Mutating a nanobody against a PTS transporter EIIB subunit

The target was the PTS transporter subunit EIIB from Bacillales, with the sequence KKGGTASSEQPKSTVNEYDDKAAYYLKGLGSKENIKDVTNCTTRLRLTVNDESKVQDSSYFTHNQMAHGLVKSGKSVQVVVGMSVSQVREAFEHLVYEEER

The starting nanobody, numbered sequentially along its chain like the target, was EVQLVESGGGLVQPGGSLRLSCAASGFSISNYLMAWFRQAPGKEREFVAESLSEDSILYGASVVGRFTMSRDDSKNTVYLQMNSLRAEDTAVYYCAATYISDDDPGPIYWGQGTLVTVSS

This is the structural model for those sequences.
């Protein structure tokens, strides 16, 4: 389209992967109504949930190569995402805080 | 001064195999998440594999079952064994590293890349 753009705009495969992971994690965390806070560290998506009983166990998150693991202490939950955690967080926050149009 | 140097790229026929290496210097990989990414011409960089530890390794959907990542902390090196190669696997393969920490995200360090061409 606009030639000369040096943009590295994401092709379908890379963007889909982050969106897929974010959606999968959100389902396992009890959907967006269960999410109080979102942040991250170098490899982990860090969340505070409203109802910890809605959070799936570690095996849900590691299924099909989706995450390295889950760390949970009460309402504090961390999904061990890996190197792409920032991109996954961006997709995750879009699902939690924004309405699809 | 963190450095990552990939090697092992080359020309290979479809169905063939190739093993990439990434030698790290300036840090110990035992404290780092190590990863492989690739970038085909005109495309965005694509996740291939990452190793949190010897026992925790994840793969991208396009390569799972065909590629195997490993790490040898005593040699400060990570590897990517690529089997059943396809034309779609043609790309520059990059080694990447980020320090594992509970703090805010730190930088991602990248190697220079090594070219893999899968062609008959």
């Amino acid at each position: 389209k606009k030639g000369g753009t040096a943009s590295s705009e994401q092709p379908k495969s890379t963007v889909n992967e982050y969106d897929d992971k974010a959606a999968y994690y959100l389902k396992g965390l009890g959907s967006k109504e269960n999410i109080k806070d979102v942040t991250n560290c170098t490899t982990r998506l860090r969340l505070t949930v409203n109802d910890e009983s809605k959070v799936q166990d570690s095996s849900y998150f590691t299924h099909n190569q989706m995450a390295h693991g889950l760390v949970k202490s009460g309402k504090s939950v961390q999904v061990v995402v890996g190197m792409s955690v920032s991109q996954v967080r961006e997709a995750f926050e879009h699902l939690v805080y924004e309405e699809e149009r | 001064e963190v450095q990552l140097v990939e090697s092992g790229g080359g020309l290979v026929q479809p169905g063939g195999s190739l093993r990439l290496s990434c030698a790290a210097s300036g840090f110990s990989i035992s404290n780092y998440l190590m990863a492989w990414f690739r970038q085909a011409p005109g495309k965005e960089r694509e996740f291939v594999a990452e190793s949190l530890s010897e026992d925790s390794i994840l793969y991208g959907a396009s390569v799972v079952g065909r590629f195997t990542m490993s790490r040898d902390d005593s040699k400060n090196t990570v590897y990517l064994q690529m089997n059943s190669l396809r034309a779609e696997d043609t790309a520059v393969y990059y080694c990447a590293a980020t320090y594992i920490s509970d703090d805010d995200p730190g930088p991602i360090y990248w190697g220079q890349g090594t070219l893999v061409t899968v062609s008959s």

All structures and binding changes described here were predicted by computer, and none was measured experimentally.

The first candidate carried E50→R in the nanobody's CDR2. E50 lay against the target's H68 and G82 and hydrogen-bonded to H68 and the backbone of M83. Computed binding went down sharply, and the variant could not be placed reliably on the target. A long, positive arginine probably could not replace a carboxylate that accepted hydrogen bonds.

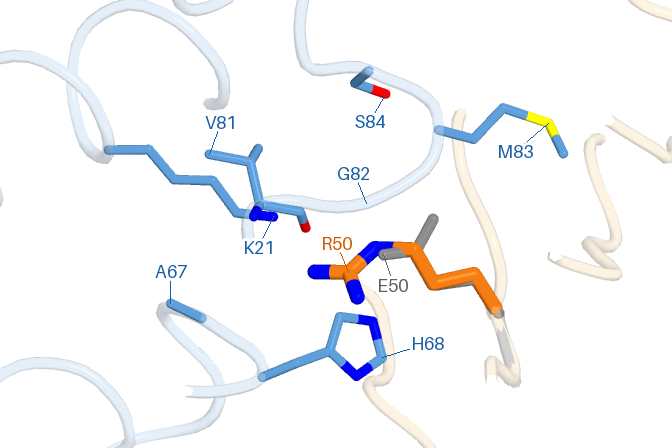
E50→R laid onto the earlier pose near target H68, G82 and M83, with the old side chain gray, the new one orange and target residues blue. Each close-up shows one of several predicted models, with close polar atoms joined by dashes; some don't hold up in repeat predictions, and the text doesn't count them.

The next candidate combined I57→V/Y99→R/D104→Y. In CDR2, I57 grazed the target's Q65 and H68; in CDR3, Y99 made a backbone hydrogen bond to target T42, which D104 only brushed. Computed binding was essentially unchanged, and the starting sequence remained the working design. All three new residues touched the target only lightly, suggesting that these side chains contributed little in this pose.

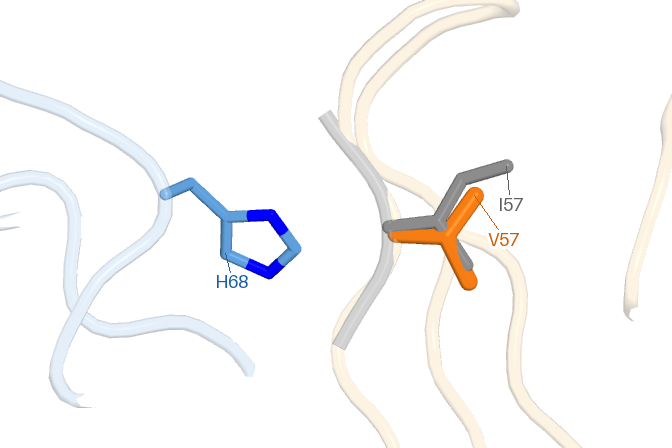
I57→V near target H68, with the old binder laid onto the new pose.

E50→T replaced the glutamate that bonded to the target's H68 and M83 with a small, neutral residue. The result was a steep fall in computed binding, with no dependable pose. Threonine can form hydrogen bonds but is much shorter, so the site seemed to need glutamate's reach, its charge, or both.

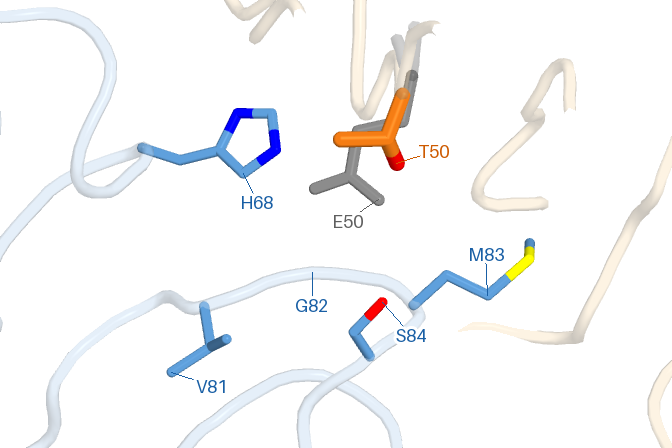
E50→T laid onto the earlier pose beside target H68, G82 and M83.

L58→Y changed a CDR2 leucine that rested on the target's Q65, A67 and H68. Computed binding went down. Tyrosine kept those neighbors and added a hydrogen bond to the A67 backbone, but the nanobody shifted, losing contacts from its L33, S56 and S101. Fitting the large ring may have cost more than the new bond returned.

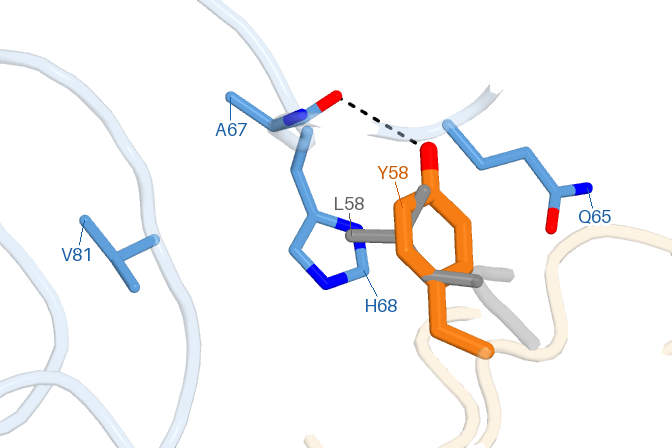
L58→Y beside target Q65, A67 and H68.

In L58→I/Y59→W/D104→N, the same leucine was changed along with Y59, whose backbone bonded to target Q65, and D104, which skimmed target T42. This lowered computed binding. I58 packed much as leucine had, but W59 only grazed Q65 and N104 had no stable partner. The pose moved, gaining some contacts while the nanobody's L33, S101 and I108 lost others, and no one mutation could be blamed.

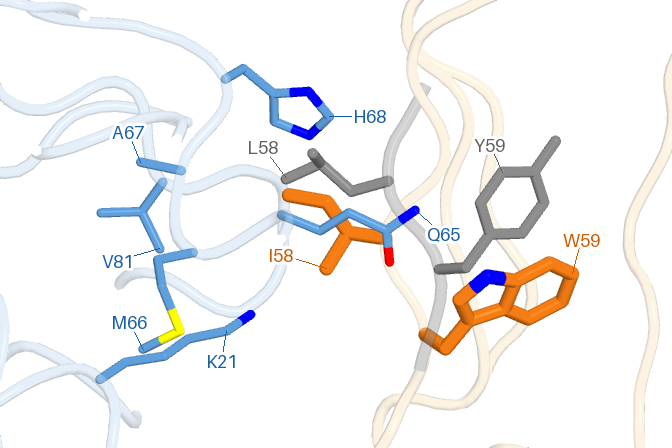
L58→I/Y59→W near target K21, Q65, A67 and H68.

S56→I altered a CDR2 serine that hydrogen-bonded to the target's H68. Computed binding declined. Isoleucine, which has no hydroxyl, made only glancing contact with the histidine, and the pose shifted. A small polar group probably suited this spot better than a hydrocarbon.

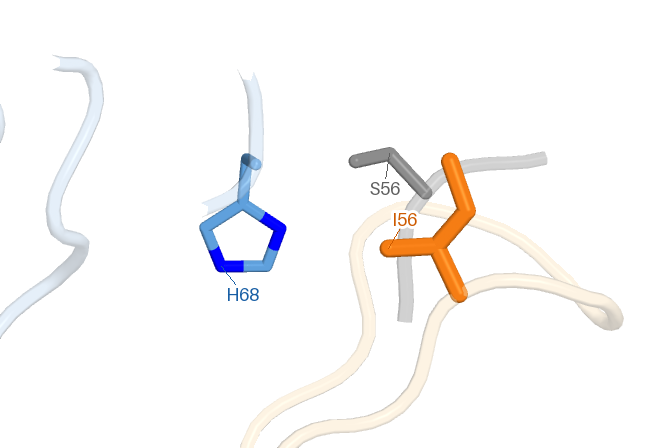
S56→I next to target H68.

The candidate L58→I/T98→V/P105→D spanned two loops. L58 lay on the target's Q65, A67 and H68, while in CDR3, T98 touched target M83 and P105 touched target C41. Computed binding went up, and this became the working design. In a shifted pose, I58 kept the same partners and V98 contacted T42 as well as M83. D105 formed a salt bridge with target R44 and hydrogen-bonded to the side chain and backbone of T43. These polar interactions, which proline could not make, were a plausible source of the gain, although no mutation was tested alone.

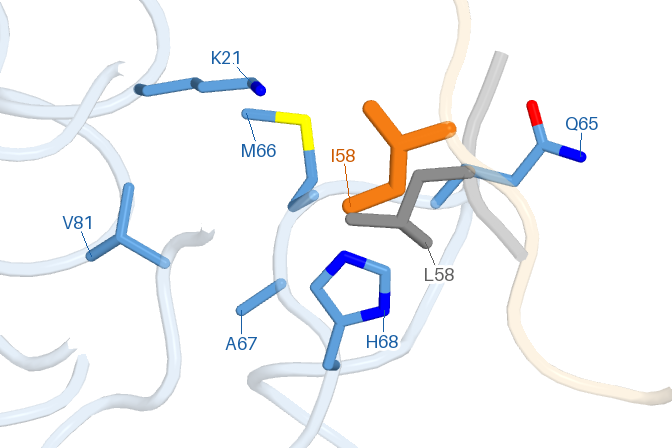
L58→I among target Q65, A67 and H68.

S101→G removed the side chain from a CDR3 residue whose backbone now bonded to the target's R44. Computed binding rose, and the glycine was carried forward. The backbone bond persisted and no new contact appeared to explain the gain. Glycine may have let the loop bend more comfortably.

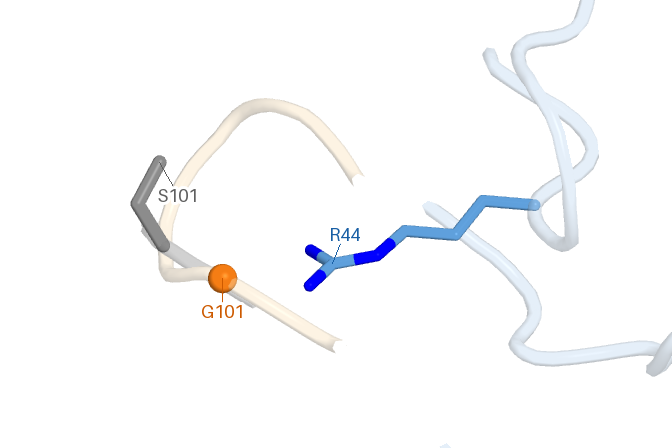
S101→G beside target R44.

Next came L33→T/G101→Q/D103→W. L33, in CDR1, nestled against the target's T43, H68, G82 and M83, while the backbones of G101 and D103 bonded to target R44 and R46, respectively. There was a large drop in computed binding. Both backbone bonds survived, but T33 reached only M83. Reduced nonpolar packing and the loss of glycine's flexibility could each have contributed.

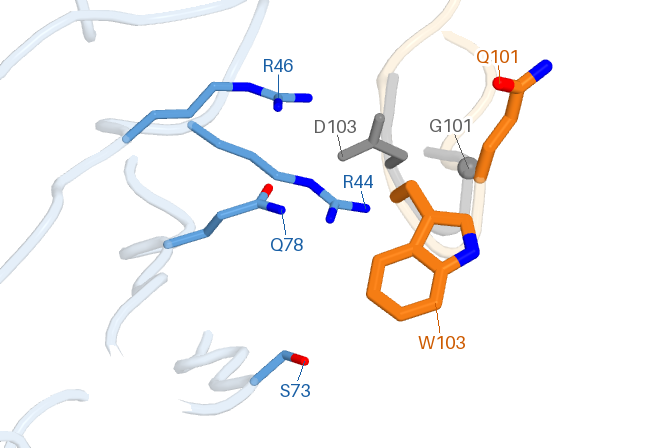
G101→Q/D103→W near target R44, R46 and Q78.

V98→L lengthened a side chain that sat against the target's T42, T43 and M83. Computed binding fell a long way. Leucine touched the same residues, yet the nanobody's L33 lost contact with T43 and H68, and its D102 lost a backbone bond to R44. The space apparently suited a compact, β-branched residue such as valine or the original threonine, with leucine crowding its surroundings.

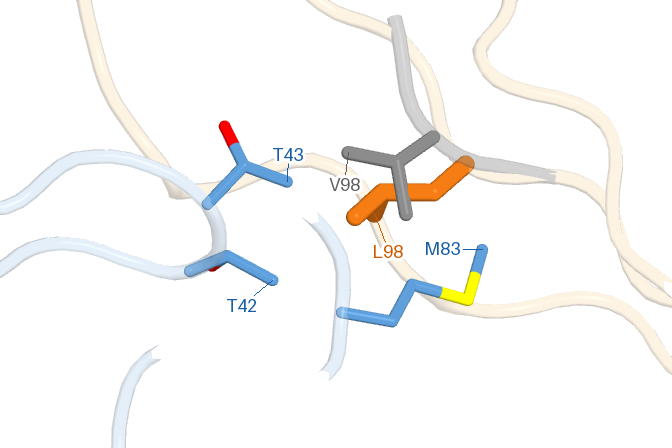
V98→L against target T42, T43 and M83.

The mutations I58→V/Y59→N/D104→W were tried together. I58 packed against the target's Q65, A67 and H68, Y59 grazed target E17, and D104 had formed a salt bridge with target R46 in the working design. Computed binding went down. V58 made only faint contacts, N59 had no lasting ones, and W104 offered a backbone bond to R44 in place of the salt bridge. Thinner packing and the lost charge pair were both plausible causes.

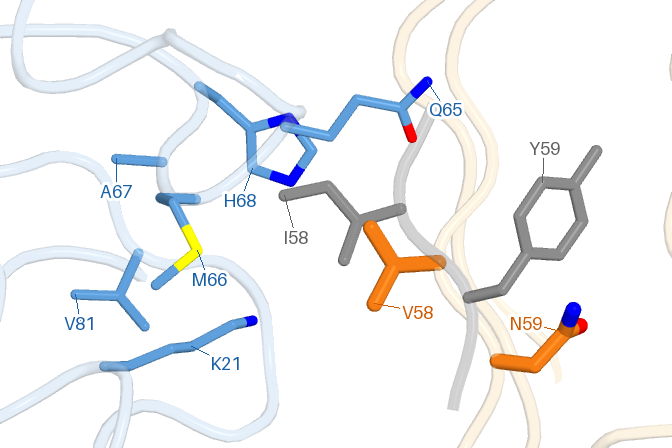
I58→V/Y59→N near target K21, Q65 and H68.

L33→I/L52→H/D105→A changed all three binding loops. L33 touched the target's T43, H68, G82 and M83, L52 leaned on H68, and D105 bonded to target T43 and R44. Computed binding dropped markedly. H52 still met H68, but I33 kept only T43 and M83, and A105 merely brushed C41 and T42. Removing the carboxylate was a likely cause, though its effect was not isolated.

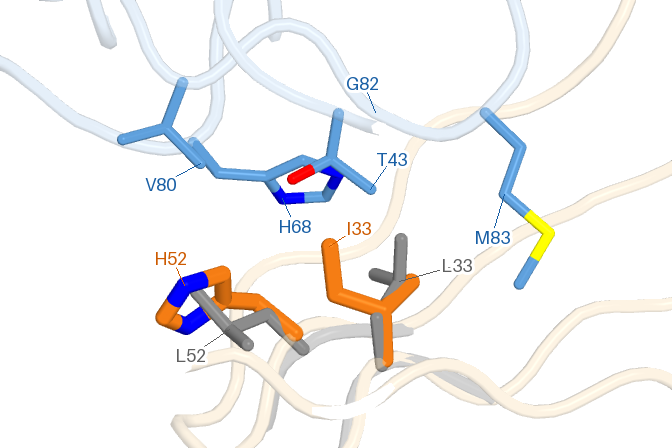
L33→I/L52→H near target T43, H68, V80 and M83.

Another candidate, L52→Y/I58→Q/V98→L, replaced two residues that contacted the target's H68, with I58 also covering Q65 and A67, and the valine beside target T42, T43 and M83. Down went computed binding, by a wide margin. Y52 gained contact with target V80, and Q58 bonded to K21 and the Q65 backbone. However, L98 touched only T42, and the nanobody's L33 lost most of its partners. Since V98→L had been damaging alone, it probably contributed here.

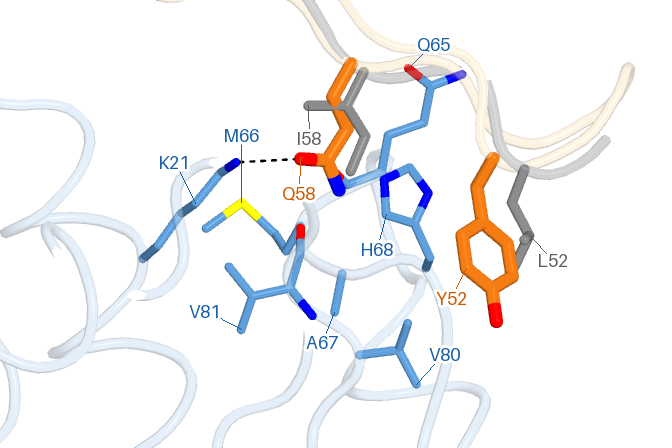
L52→Y/I58→Q near target K21, Q65, H68 and V80.

In I58→H/I100→F/D102→P, the outgoing I58 lay on the target's Q65, A67 and H68, I100 touched target T43, and the D102 backbone bonded to target R44. Computed binding increased, and all three mutations entered the working design. H58 preserved the packing while adding hydrogen bonds to H68 and the Q65 backbone. F100 settled against R44 and V80, whereas P102 hardly met the target. Elsewhere the nanobody's D103 gained a bond to target Q78, though its L33 retained only M83. Histidine's small polar ring, phenylalanine's broad face and proline's stiffening of the loop might each have helped.

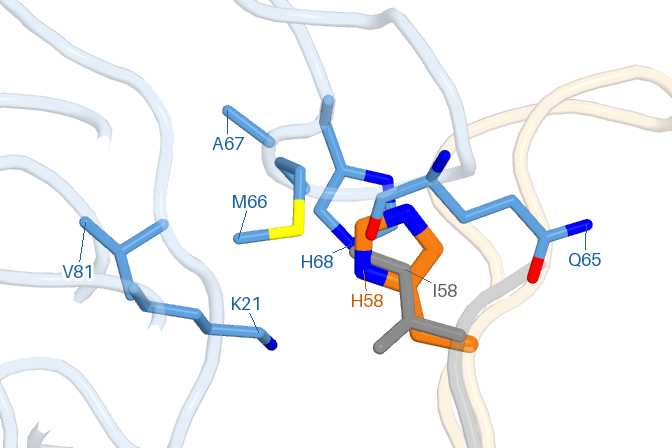
I58→H beside target Q65, A67 and H68.

I57→V/D105→Y/G106→P followed. I57 skimmed the target's Q65 and H68; D105 lay along target C41 to R44, bonding to T42, T43 and R44; and the G106 backbone bonded to T42. Computed binding went down heavily. V57 remained marginal, Y105 touched C41 and bonded to the N40 backbone instead, and P106 only grazed T42. Tyrosine cannot form a salt bridge and proline has no backbone NH, so either could have loosened this part of CDR3.

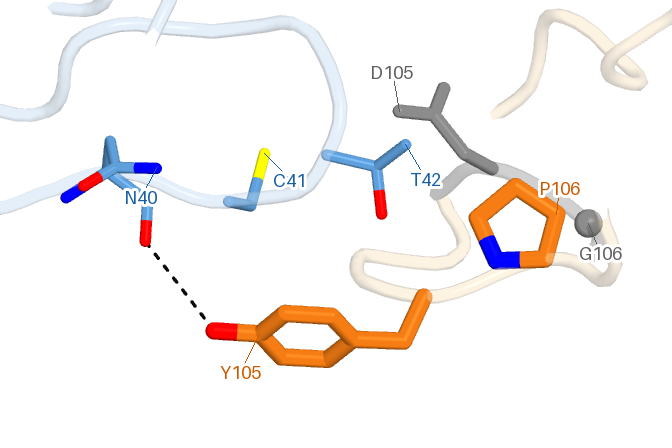
D105→Y/G106→P near target N40, C41 and T42, with the old binder laid onto the new pose.

D103→Y changed a residue that bonded to the target's R46 and Q78 through its backbone and to Q78 through its side chain. Computed binding held about level, and the working design kept its aspartate. Tyrosine preserved the backbone bonds and traded the side-chain bond for packing on target V71. This position seemed to work mainly through its backbone.

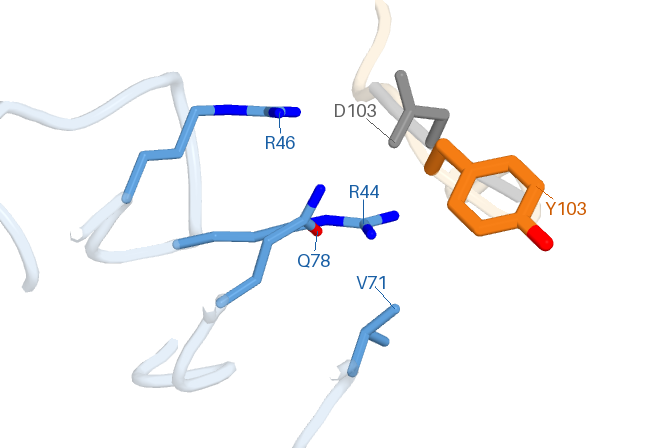
D103→Y near target R44, R46, V71 and Q78.

The combination L33→A/E50→N/Y59→F altered the leucine on target M83, the glutamate bonded to target H68 and M83, and a tyrosine that brushed target E17. Computed binding plunged, and no trustworthy pose emerged. Short, neutral asparagine fitted the pattern of the earlier E50 replacements, although the other mutations might have added to the loss.

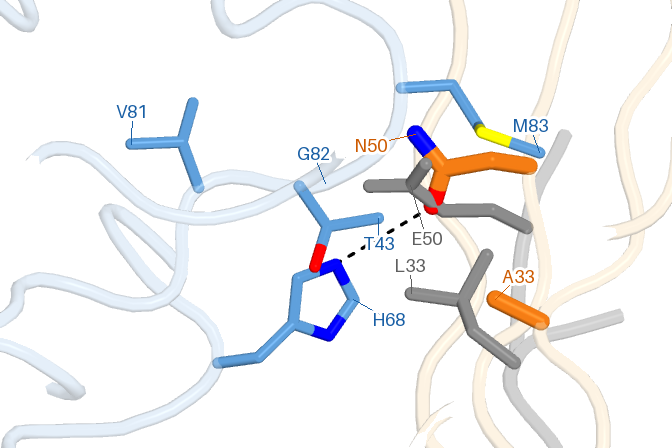
L33→A/E50→N laid near target T43, H68, G82 and M83.

In L33→F/S56→K/P102→I, L33 had rested on the target's M83, S56 had bonded to H68, and P102 had lightly touched R44 and V71. A large decrease in computed binding followed. F33 reached T43, H68, V80 and G82 but left M83, and I102 made a backbone bond to R44. K56 found no steady partner, and the nanobody's L52 came away from H68. The bulky ring may have displaced its neighbors, and the serine's bond was probably missed again.

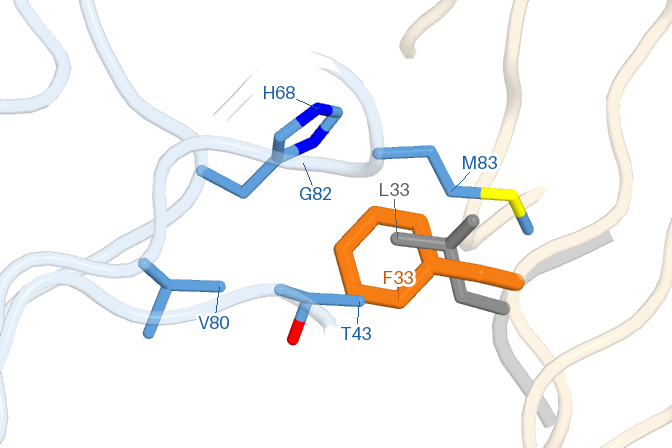
L33→F near target T43, H68, V80, G82 and M83.

G106→V added a branched side chain where the backbone bonded to the target's T42. Computed binding went down substantially. That bond remained, but the nanobody's D103 and D104 lost backbone bonds to R46, Q78 and R44, and D104 contacted C41 and T42 instead. Valine probably disfavored a loop shape that glycine allowed, which would also fit the result with proline.

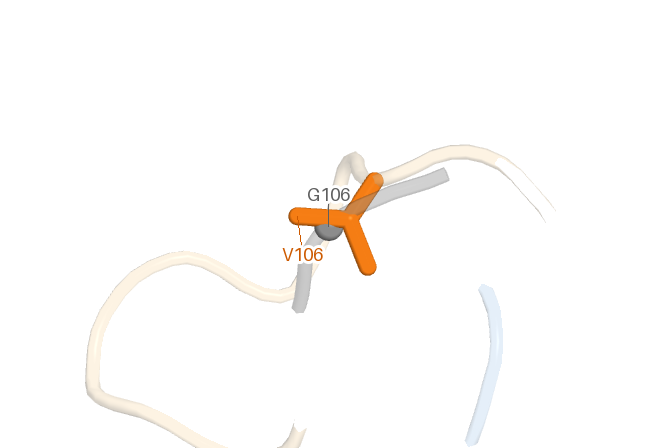
G106→V, with no target residue close enough to be drawn.

The best design overall was the one produced by I58→H/I100→F/D102→P, and it differed from the start by L58→H/T98→V/I100→F/S101→G/D102→P/P105→D. Its computed binding was far above that of the starting nanobody, and its interface was predicted with confidence. Its sequence was EVQLVESGGGLVQPGGSLRLSCAASGFSISNYLMAWFRQAPGKEREFVAESLSEDSIHYGASVVGRFTMSRDDSKNTVYLQMNSLRAEDTAVYYCAAVYFGPDDDGPIYWGQGTLVTVSS

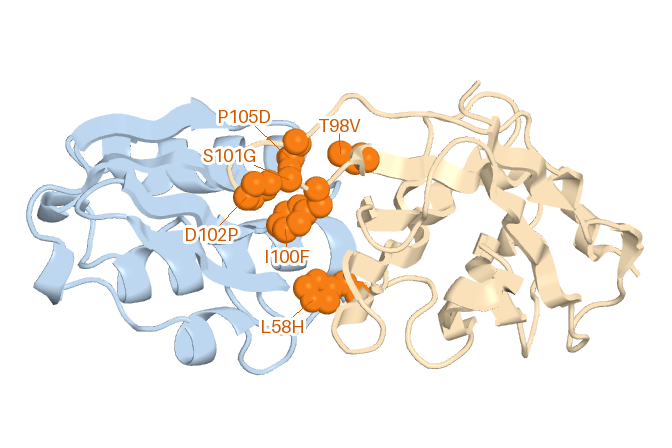
The final complex, with the target pale blue, the binder pale orange and the side chains that differ from the start as orange spheres.

Around the target's H68 and the backbone of M83, the predictions favored a nanobody with glutamate at 50, a small hydrogen-bonding serine at 56, leucine at 52, and a residue at 58 that covered Q65 and A67, with histidine in the best design. The M83 side chain was met by the nanobody's nonpolar L33, F37, V98 and I108. Along the target's C41 to R46, the predictions favored aspartate at 105 to engage T43 and R44, supported by D104 paired with R46, F100 against R44 and V80, and glycines at 101 and 106. The evidence for 33, 52, 58, 100, 104 and 105 came largely from combined mutations and was less certain, while position 103 accepted either aspartate or tyrosine.

The predictions argued against replacing E50, losing the hydroxyl at 56 or the charge at 105, putting tyrosine at 58 or leucine at 98, and adding side chains to the two CDR3 glycines. Extra bulk often brought new local contacts, but computed binding tended to go down when it disturbed the interactions already in place.